Design review: a minibinder against a Cupin 2 barrel protein

The target is a Cupin 2 conserved barrel domain-containing protein from leotiomyceta, possibly a single domain of it: MFSFFCGTTPPRTTNASNNPVMFENGRSSVEFHALGSEYAMRHTIPPMTPEHGPSIAQPPFHWHVRQGEDFRIVSGEGLFWKLVGAEPWMTLSAGPGKQATASVPPRTYHKFENASKTQPLVVDVQLDLEDYEGEQRFFRNFFGYLDDCRKSEMEPNPFQLFVFLHAADTPVALRTAE

The starting binder is a helical miniprotein of 68 residues: NEDDEQRLAYMQEMLRMFMRWFAKQKGLEGEDLSVSQLTEAQRAELKEQFMTYFGLTEEEVEEFLAAN

The site comprises a helical stretch of the target, from P158 to H166, and several loops, including those around F5, F61, V84 and Y109. The starting binder has no reliable placement on the target, so its residues have no assignable contacts. All structures and outcomes here are model predictions, and none has been checked by experiment.

1. The first candidate combines Q6->L, W21->F and K24->L in the binder's helix 1 with E60->K in helix 3. Its predicted hold on the target is weaker than that of the starting design. It has no reliable placement either, so the added leucines offer no sign of anchoring it.

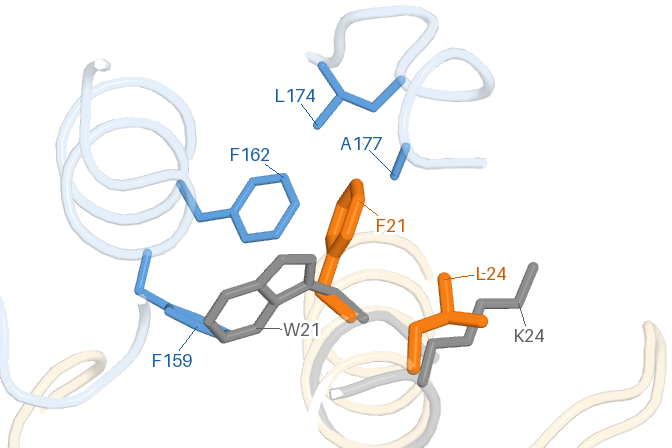
W21->F and K24->L with target F159, F162, L174 and A177; in the close-ups, old side chains are gray, new ones orange and target residues blue. These views use one predicted model apiece and draw its polar contacts as dashes; the discussion ignores those that don't recur across predictions.

2. Y10->N, E13->P and F18->Y all fall in helix 1 of the starting design. Together they leave the modelled hold looser, with the binding position still unresolved. Proline lacks a backbone amide hydrogen and may disrupt the helix, but its effect cannot be separated from the others.

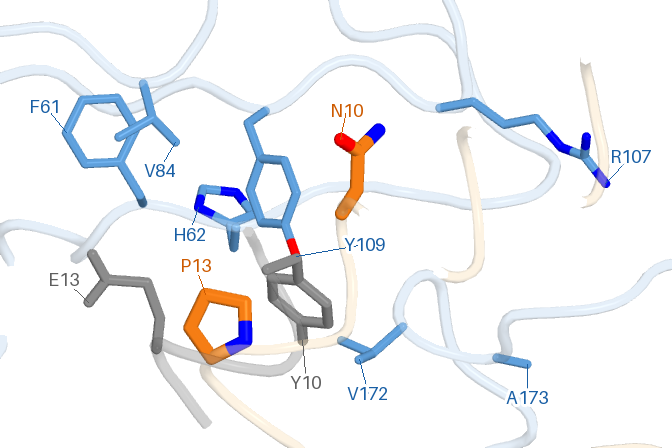
Y10->N and E13->P with target residues including F61, V84 and Y109.

3. E13->Y alone replaces an acidic side chain in helix 1 with an aromatic one. Predicted affinity stays about the same, and the mutation is not kept. The tyrosine does lie against target P60 and F61 and hydrogen-bonds to the F61 backbone, contacts that bring no clear gain here.

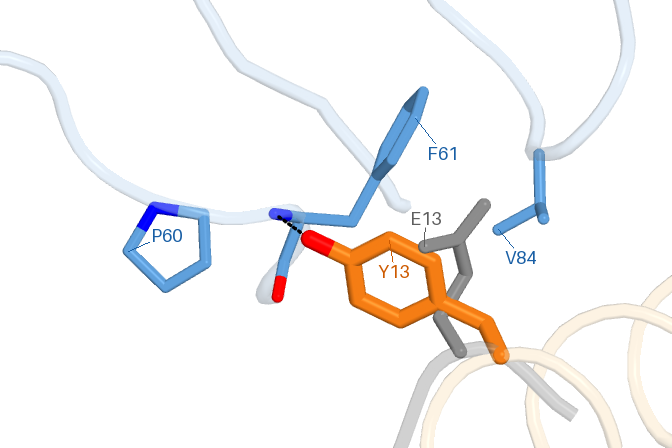
E13->Y with target P60, F61 and V84.

4. M14->A and W21->K in helix 1 accompany Y53->V in helix 2. Against the starting design, this candidate likely loses on binding. It finds no dependable position, perhaps because each mutation removes bulky nonpolar surface that could be buried against the target.

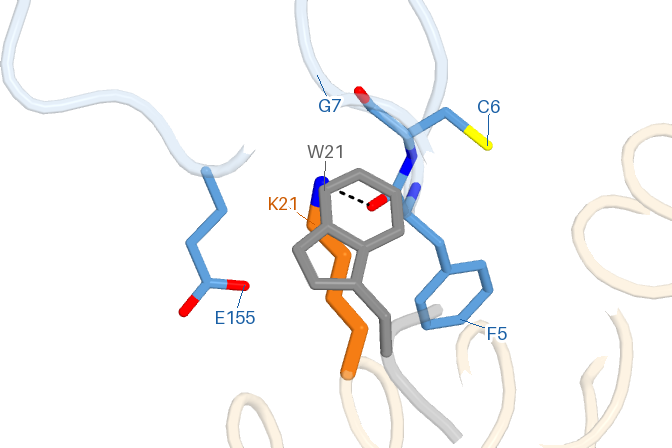
W21->K with target F5, C6, G7 and E155, the old binder overlaid on the new pose.

5. Q6->I and A9->S alter helix 1, while F54->Y adds a hydroxyl in helix 2. The binder's computed hold is weaker than at the start. Its placement remains uncertain, leaving no contacts to explain the loss.

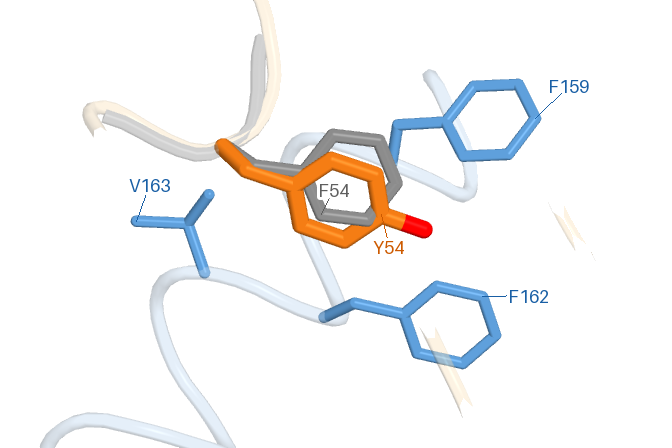
F54->Y with target F159, F162 and V163, the old binder overlaid on the new pose.

6. Q6->R and Y10->Q in helix 1 join E60->Q in helix 3, making the binder more positive and removing an aromatic ring. They leave the predicted hold looser than the starting design's, and the model again cannot settle on a binding position.

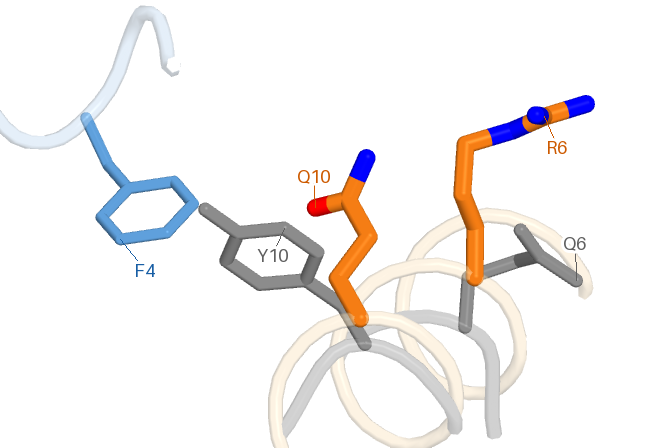
Y10->Q and Q6->R with target F4, the old binder overlaid on the new pose.

7. Q6->L returns, now with Q49->E and F54->L in helix 2. Predicted affinity goes down, and no trustworthy interface emerges to show why. The starting sequence is still the best design so far.

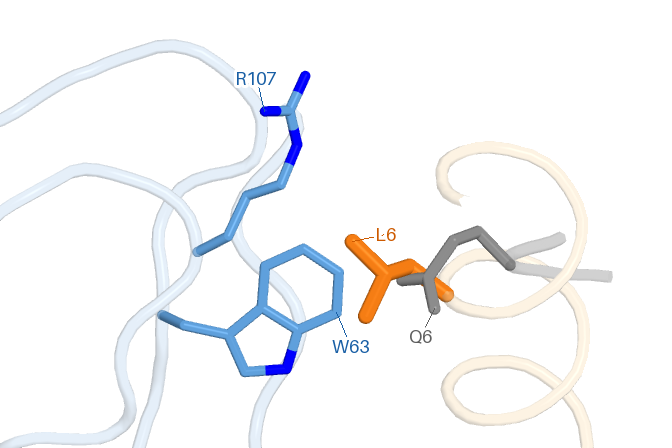
Q6->L with target W63 and R107, the old binder overlaid on the new pose.

8. E45->M exchanges a charged side chain in helix 2 for a flexible, nonpolar one. It likely wins on binding by a large margin and becomes the best design so far. The binder now has a defined position, with M45 against target F5 and F159. Methionine can mould itself to such rings, whereas burying glutamate there would probably cost it favorable contact with water.

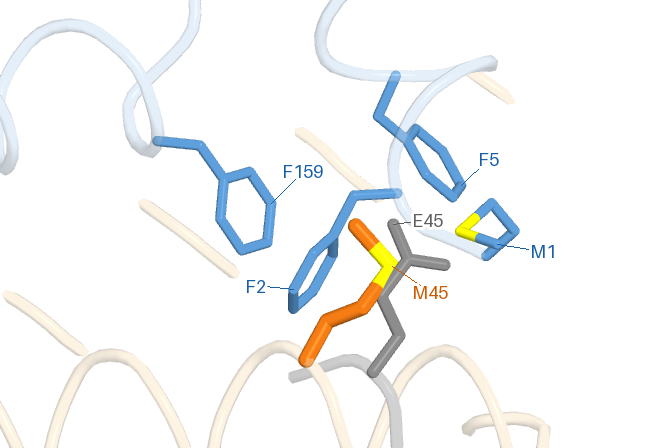
E45->M with target M1, F2, F5 and F159, the old binder overlaid on the new pose.

9. E13->R reverses the charge of a helix 1 residue that only grazes target F61 and V84. The predicted hold is weaker than in the M45 design. Arginine rests on both residues, but the binder shifts, and its F22, Q25 and Q42 lose contact with target F5. The closer local fit seems to come at the expense of packing elsewhere.

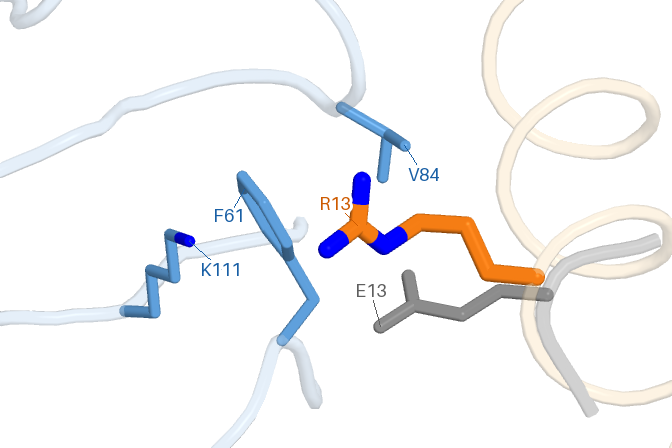
E13->R with target F61, V84 and K111.

10. This candidate carries W21->F, Q49->F and L56->Q. Binder W21 touches target F5, N157, P158 and F159, Q49 touches F159 and F162, and the loop residue L56 has no lasting contact. The mutations leave the modelled hold looser than in the best design so far. F21 lies along target E155 to P158, missing F5 and F159, while F49 keeps the glutamine's partners and Q56 stays free. Binder F54 gains target A173, but F22 loses F159, and Q25 and Q42 lose F5. The smaller ring at 21 is a plausible cause, though it is not isolated.

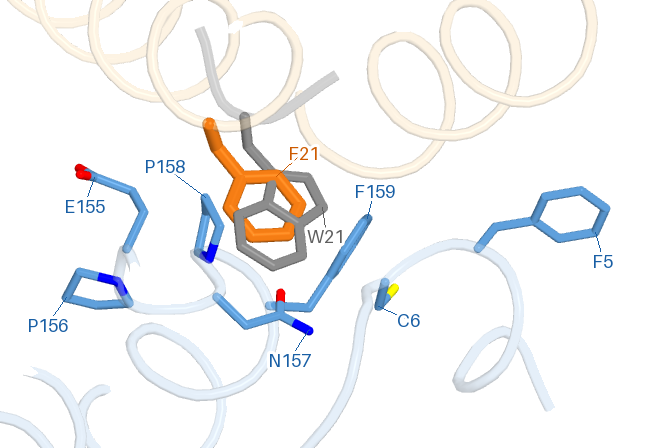
W21->F with target residues including F5, E155, P158 and F159.

11. Q6->M changes a helix 1 glutamine that sits against target L83, V84 and Y109 and hydrogen-bonds to the V84 backbone. Predicted affinity goes down sharply, and the defined placement is lost. Methionine is similar in size but cannot donate that hydrogen bond, which suggests the amide helps fix this end of the helix.

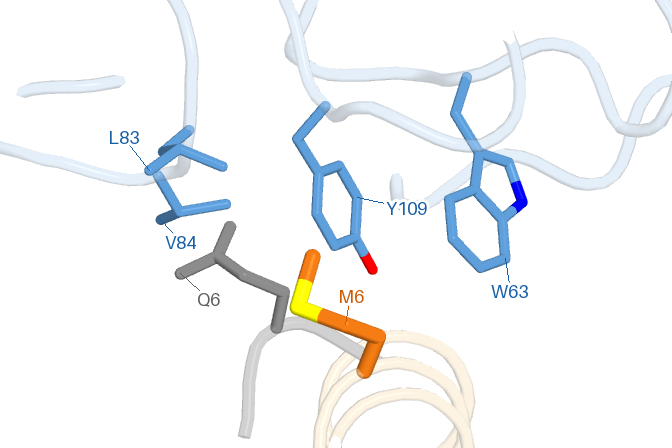
Q6->M with target W63, L83, V84 and Y109.

12. Y10->F and E13->K in helix 1 come with Y53->A and F54->M in helix 2. Binder Y10 contacts target F61 and Y109, E13 brushes F61 and V84, Y53 meets F162, L165 and H166, and F54 meets F162. Against the best design so far, the candidate likely loses heavily on binding and can no longer be placed reliably. Alanine could hardly cover the surface that Y53 does, but any of the mutations may contribute.

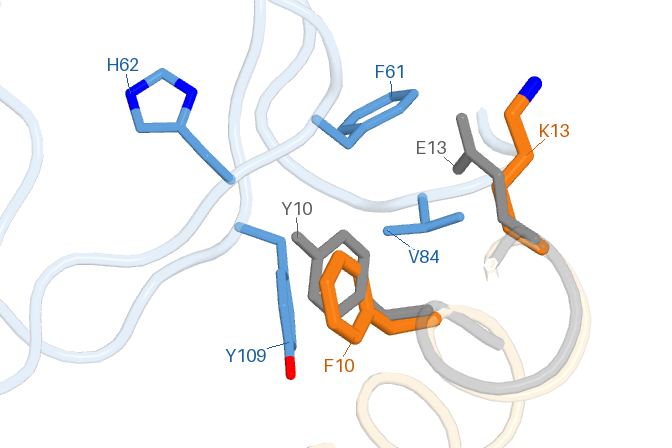
Y10->F and E13->K with target F61, H62, V84 and Y109, the variant overlaid on the earlier pose.

13. R7->A removes a helix 1 side chain that touches target L174. E13->W enlarges the residue beside F61 and V84, and Y53->W enlarges the one on F162, L165 and H166. The computed hold is much weaker, with no settled position. The tryptophans may crowd the interface, or the R7 contact may be missed; this candidate cannot distinguish the explanations.

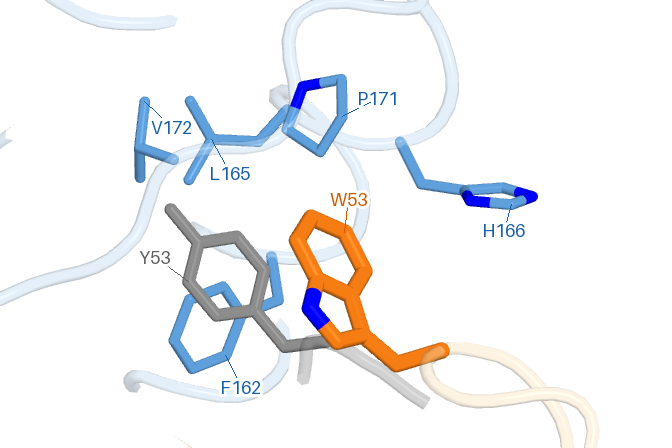
Y53->W with target F162, L165, H166, P171 and V172.

14. M45->Q puts a neutral, polar side chain in place of the methionine on target F5 and F159. It leaves the predicted hold far looser, and the placement becomes uncertain again. Since both glutamate and glutamine fare poorly, methionine's advantage appears to lie in its nonpolar surface, beyond the mere removal of a charge.

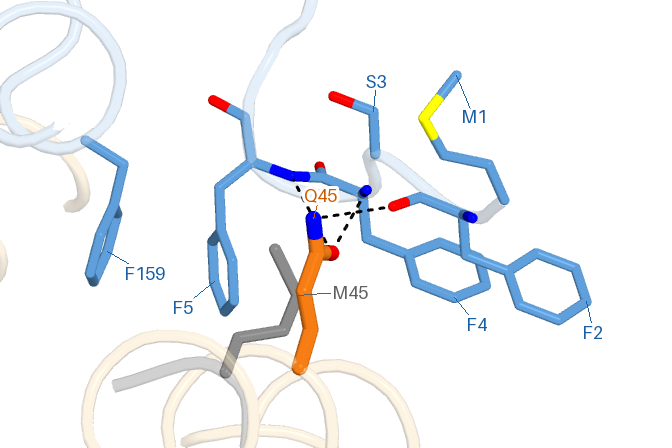
M45->Q with target residues including F2, F4, F5 and F159.

15. E13->Y and Q49->F are now combined with E48->N in helix 2. Beforehand, binder E13 makes only glancing contact with target F61 and V84, E48 has no steady partner, and Q49 lies on F159 and F162. Predicted affinity goes up greatly, and all three mutations are carried forward. Y13 packs against P60 and F61 and hydrogen-bonds to the F61 backbone, N48 reaches F4, and F49 adds F5 to its partners. Binder M14, L46 and Y53 gain target V172, F159 and V163 respectively, while M17 leaves P158, and F22 and Q25 leave F5. The new rings plausibly suit these aromatic patches, but neither earns sole credit: Y13 was about neutral in the starting design, and F49 was part of a losing combination.

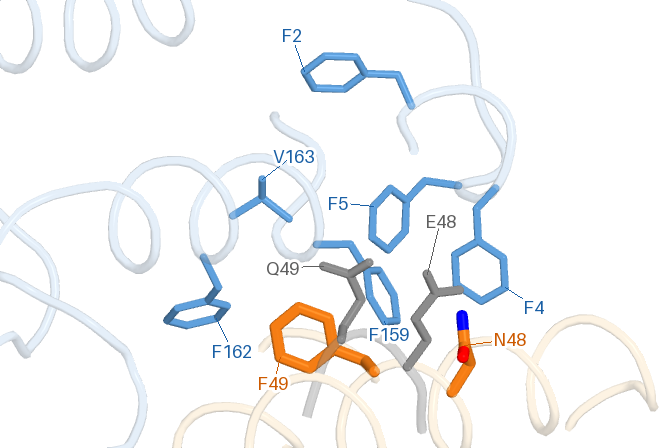
Q49->F and E48->N with target residues including F4, F5, F159 and F162.

16. The next mutations are D3->E in helix 1, Q42->E and F54->M in helix 2, and L56->M in a loop. Of the old residues, only F54 has steady contacts, with target V172 and A173. The candidate likely wins on binding and becomes the best design so far. E3 forms a salt bridge with target R107, M54 keeps the phenylalanine's partners, and E42 and M56 remain unengaged. Binder Y13 also gains target F162, while Y10 loses V84. Glutamate's extra reach toward R107 is the most evident explanation, although D3->E is not tested alone.

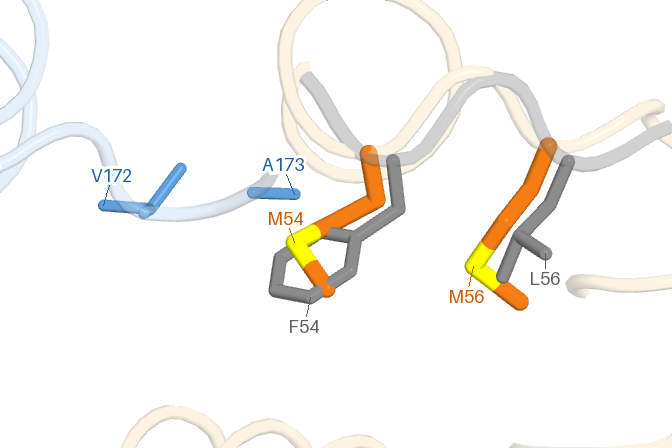
F54->M and L56->M with target V172 and A173.

17. Q6->M, Y13->E and F18->M in helix 1 are combined with M45->Q. Binder Q6 and Y13 hydrogen-bond to the backbone of target V84 and F61 respectively, as well as packing there. F18 covers P158, F159 and F162, and M45 touches F159. The predicted hold is much weaker, and the mutations are dropped. The binder shifts, and both hydrogen bonds disappear: M6 meets W63 and Y109, and E13 moves to T176. M18 loses F162, and Q45 touches F4 and F159. Binder A9 also leaves V84, and Y10 trades its packing and hydrogen bond at F61 for contact with F162. Helix 1 seems to have lost the anchors that position it.

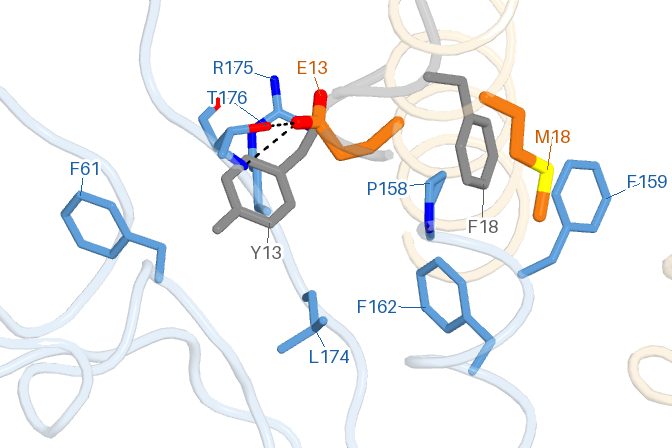
Y13->E and F18->M with target residues including F61, F159, F162 and T176.

The best design overall is candidate 16, which has a confidently modelled interface and is predicted to bind far better than the start. It carries D3->E, E13->Y, Q42->E, E45->M, E48->N, Q49->F, F54->M and L56->M: NEEDEQRLAYMQYMLRMFMRWFAKQKGLEGEDLSVSQLTEAERAMLKNFFMTYMGMTEEEVEEFLAAN

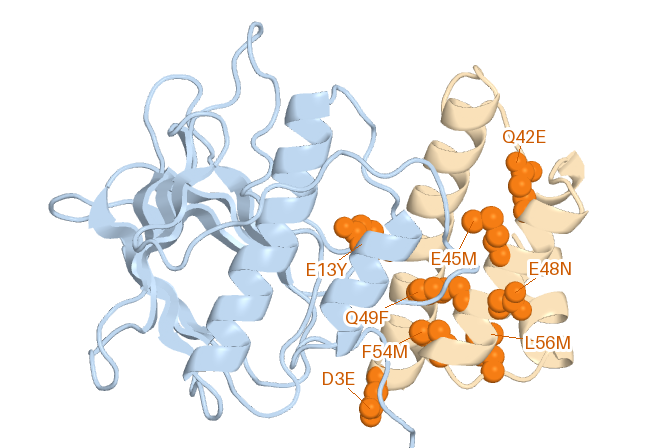
The final complex, with the target in pale blue, the binder in pale orange and side chains that differ from the start as orange spheres.

The predictions favor a binder that covers the target's P158, F159 and F162 with nonpolar side chains. Binder F18, W21, F22, M45, L46 and F49 surround F159, while M14 and M17 add cover at F162. Methionine at 45 has the most direct support. Alongside this core, the favored design places Y53 against target F2, V163 and H166, and M54 against V172 and A173.

At the target's loops, the predictions favor side chains that both pack and hydrogen-bond to backbone: glutamine at binder position 6 for V84, and tyrosines at 10 and 13 for F61. Charged residues fit at the edges, where binder E3 pairs with target R107 and binder K24 with target E155.

The clearest things to avoid, on these predictions, are glutamate or glutamine at 45, methionine at 6 and arginine at 13, each assessed alone. Replacing Y10, F18, W21 or Y53 also looks risky, although that evidence comes only from combined mutations.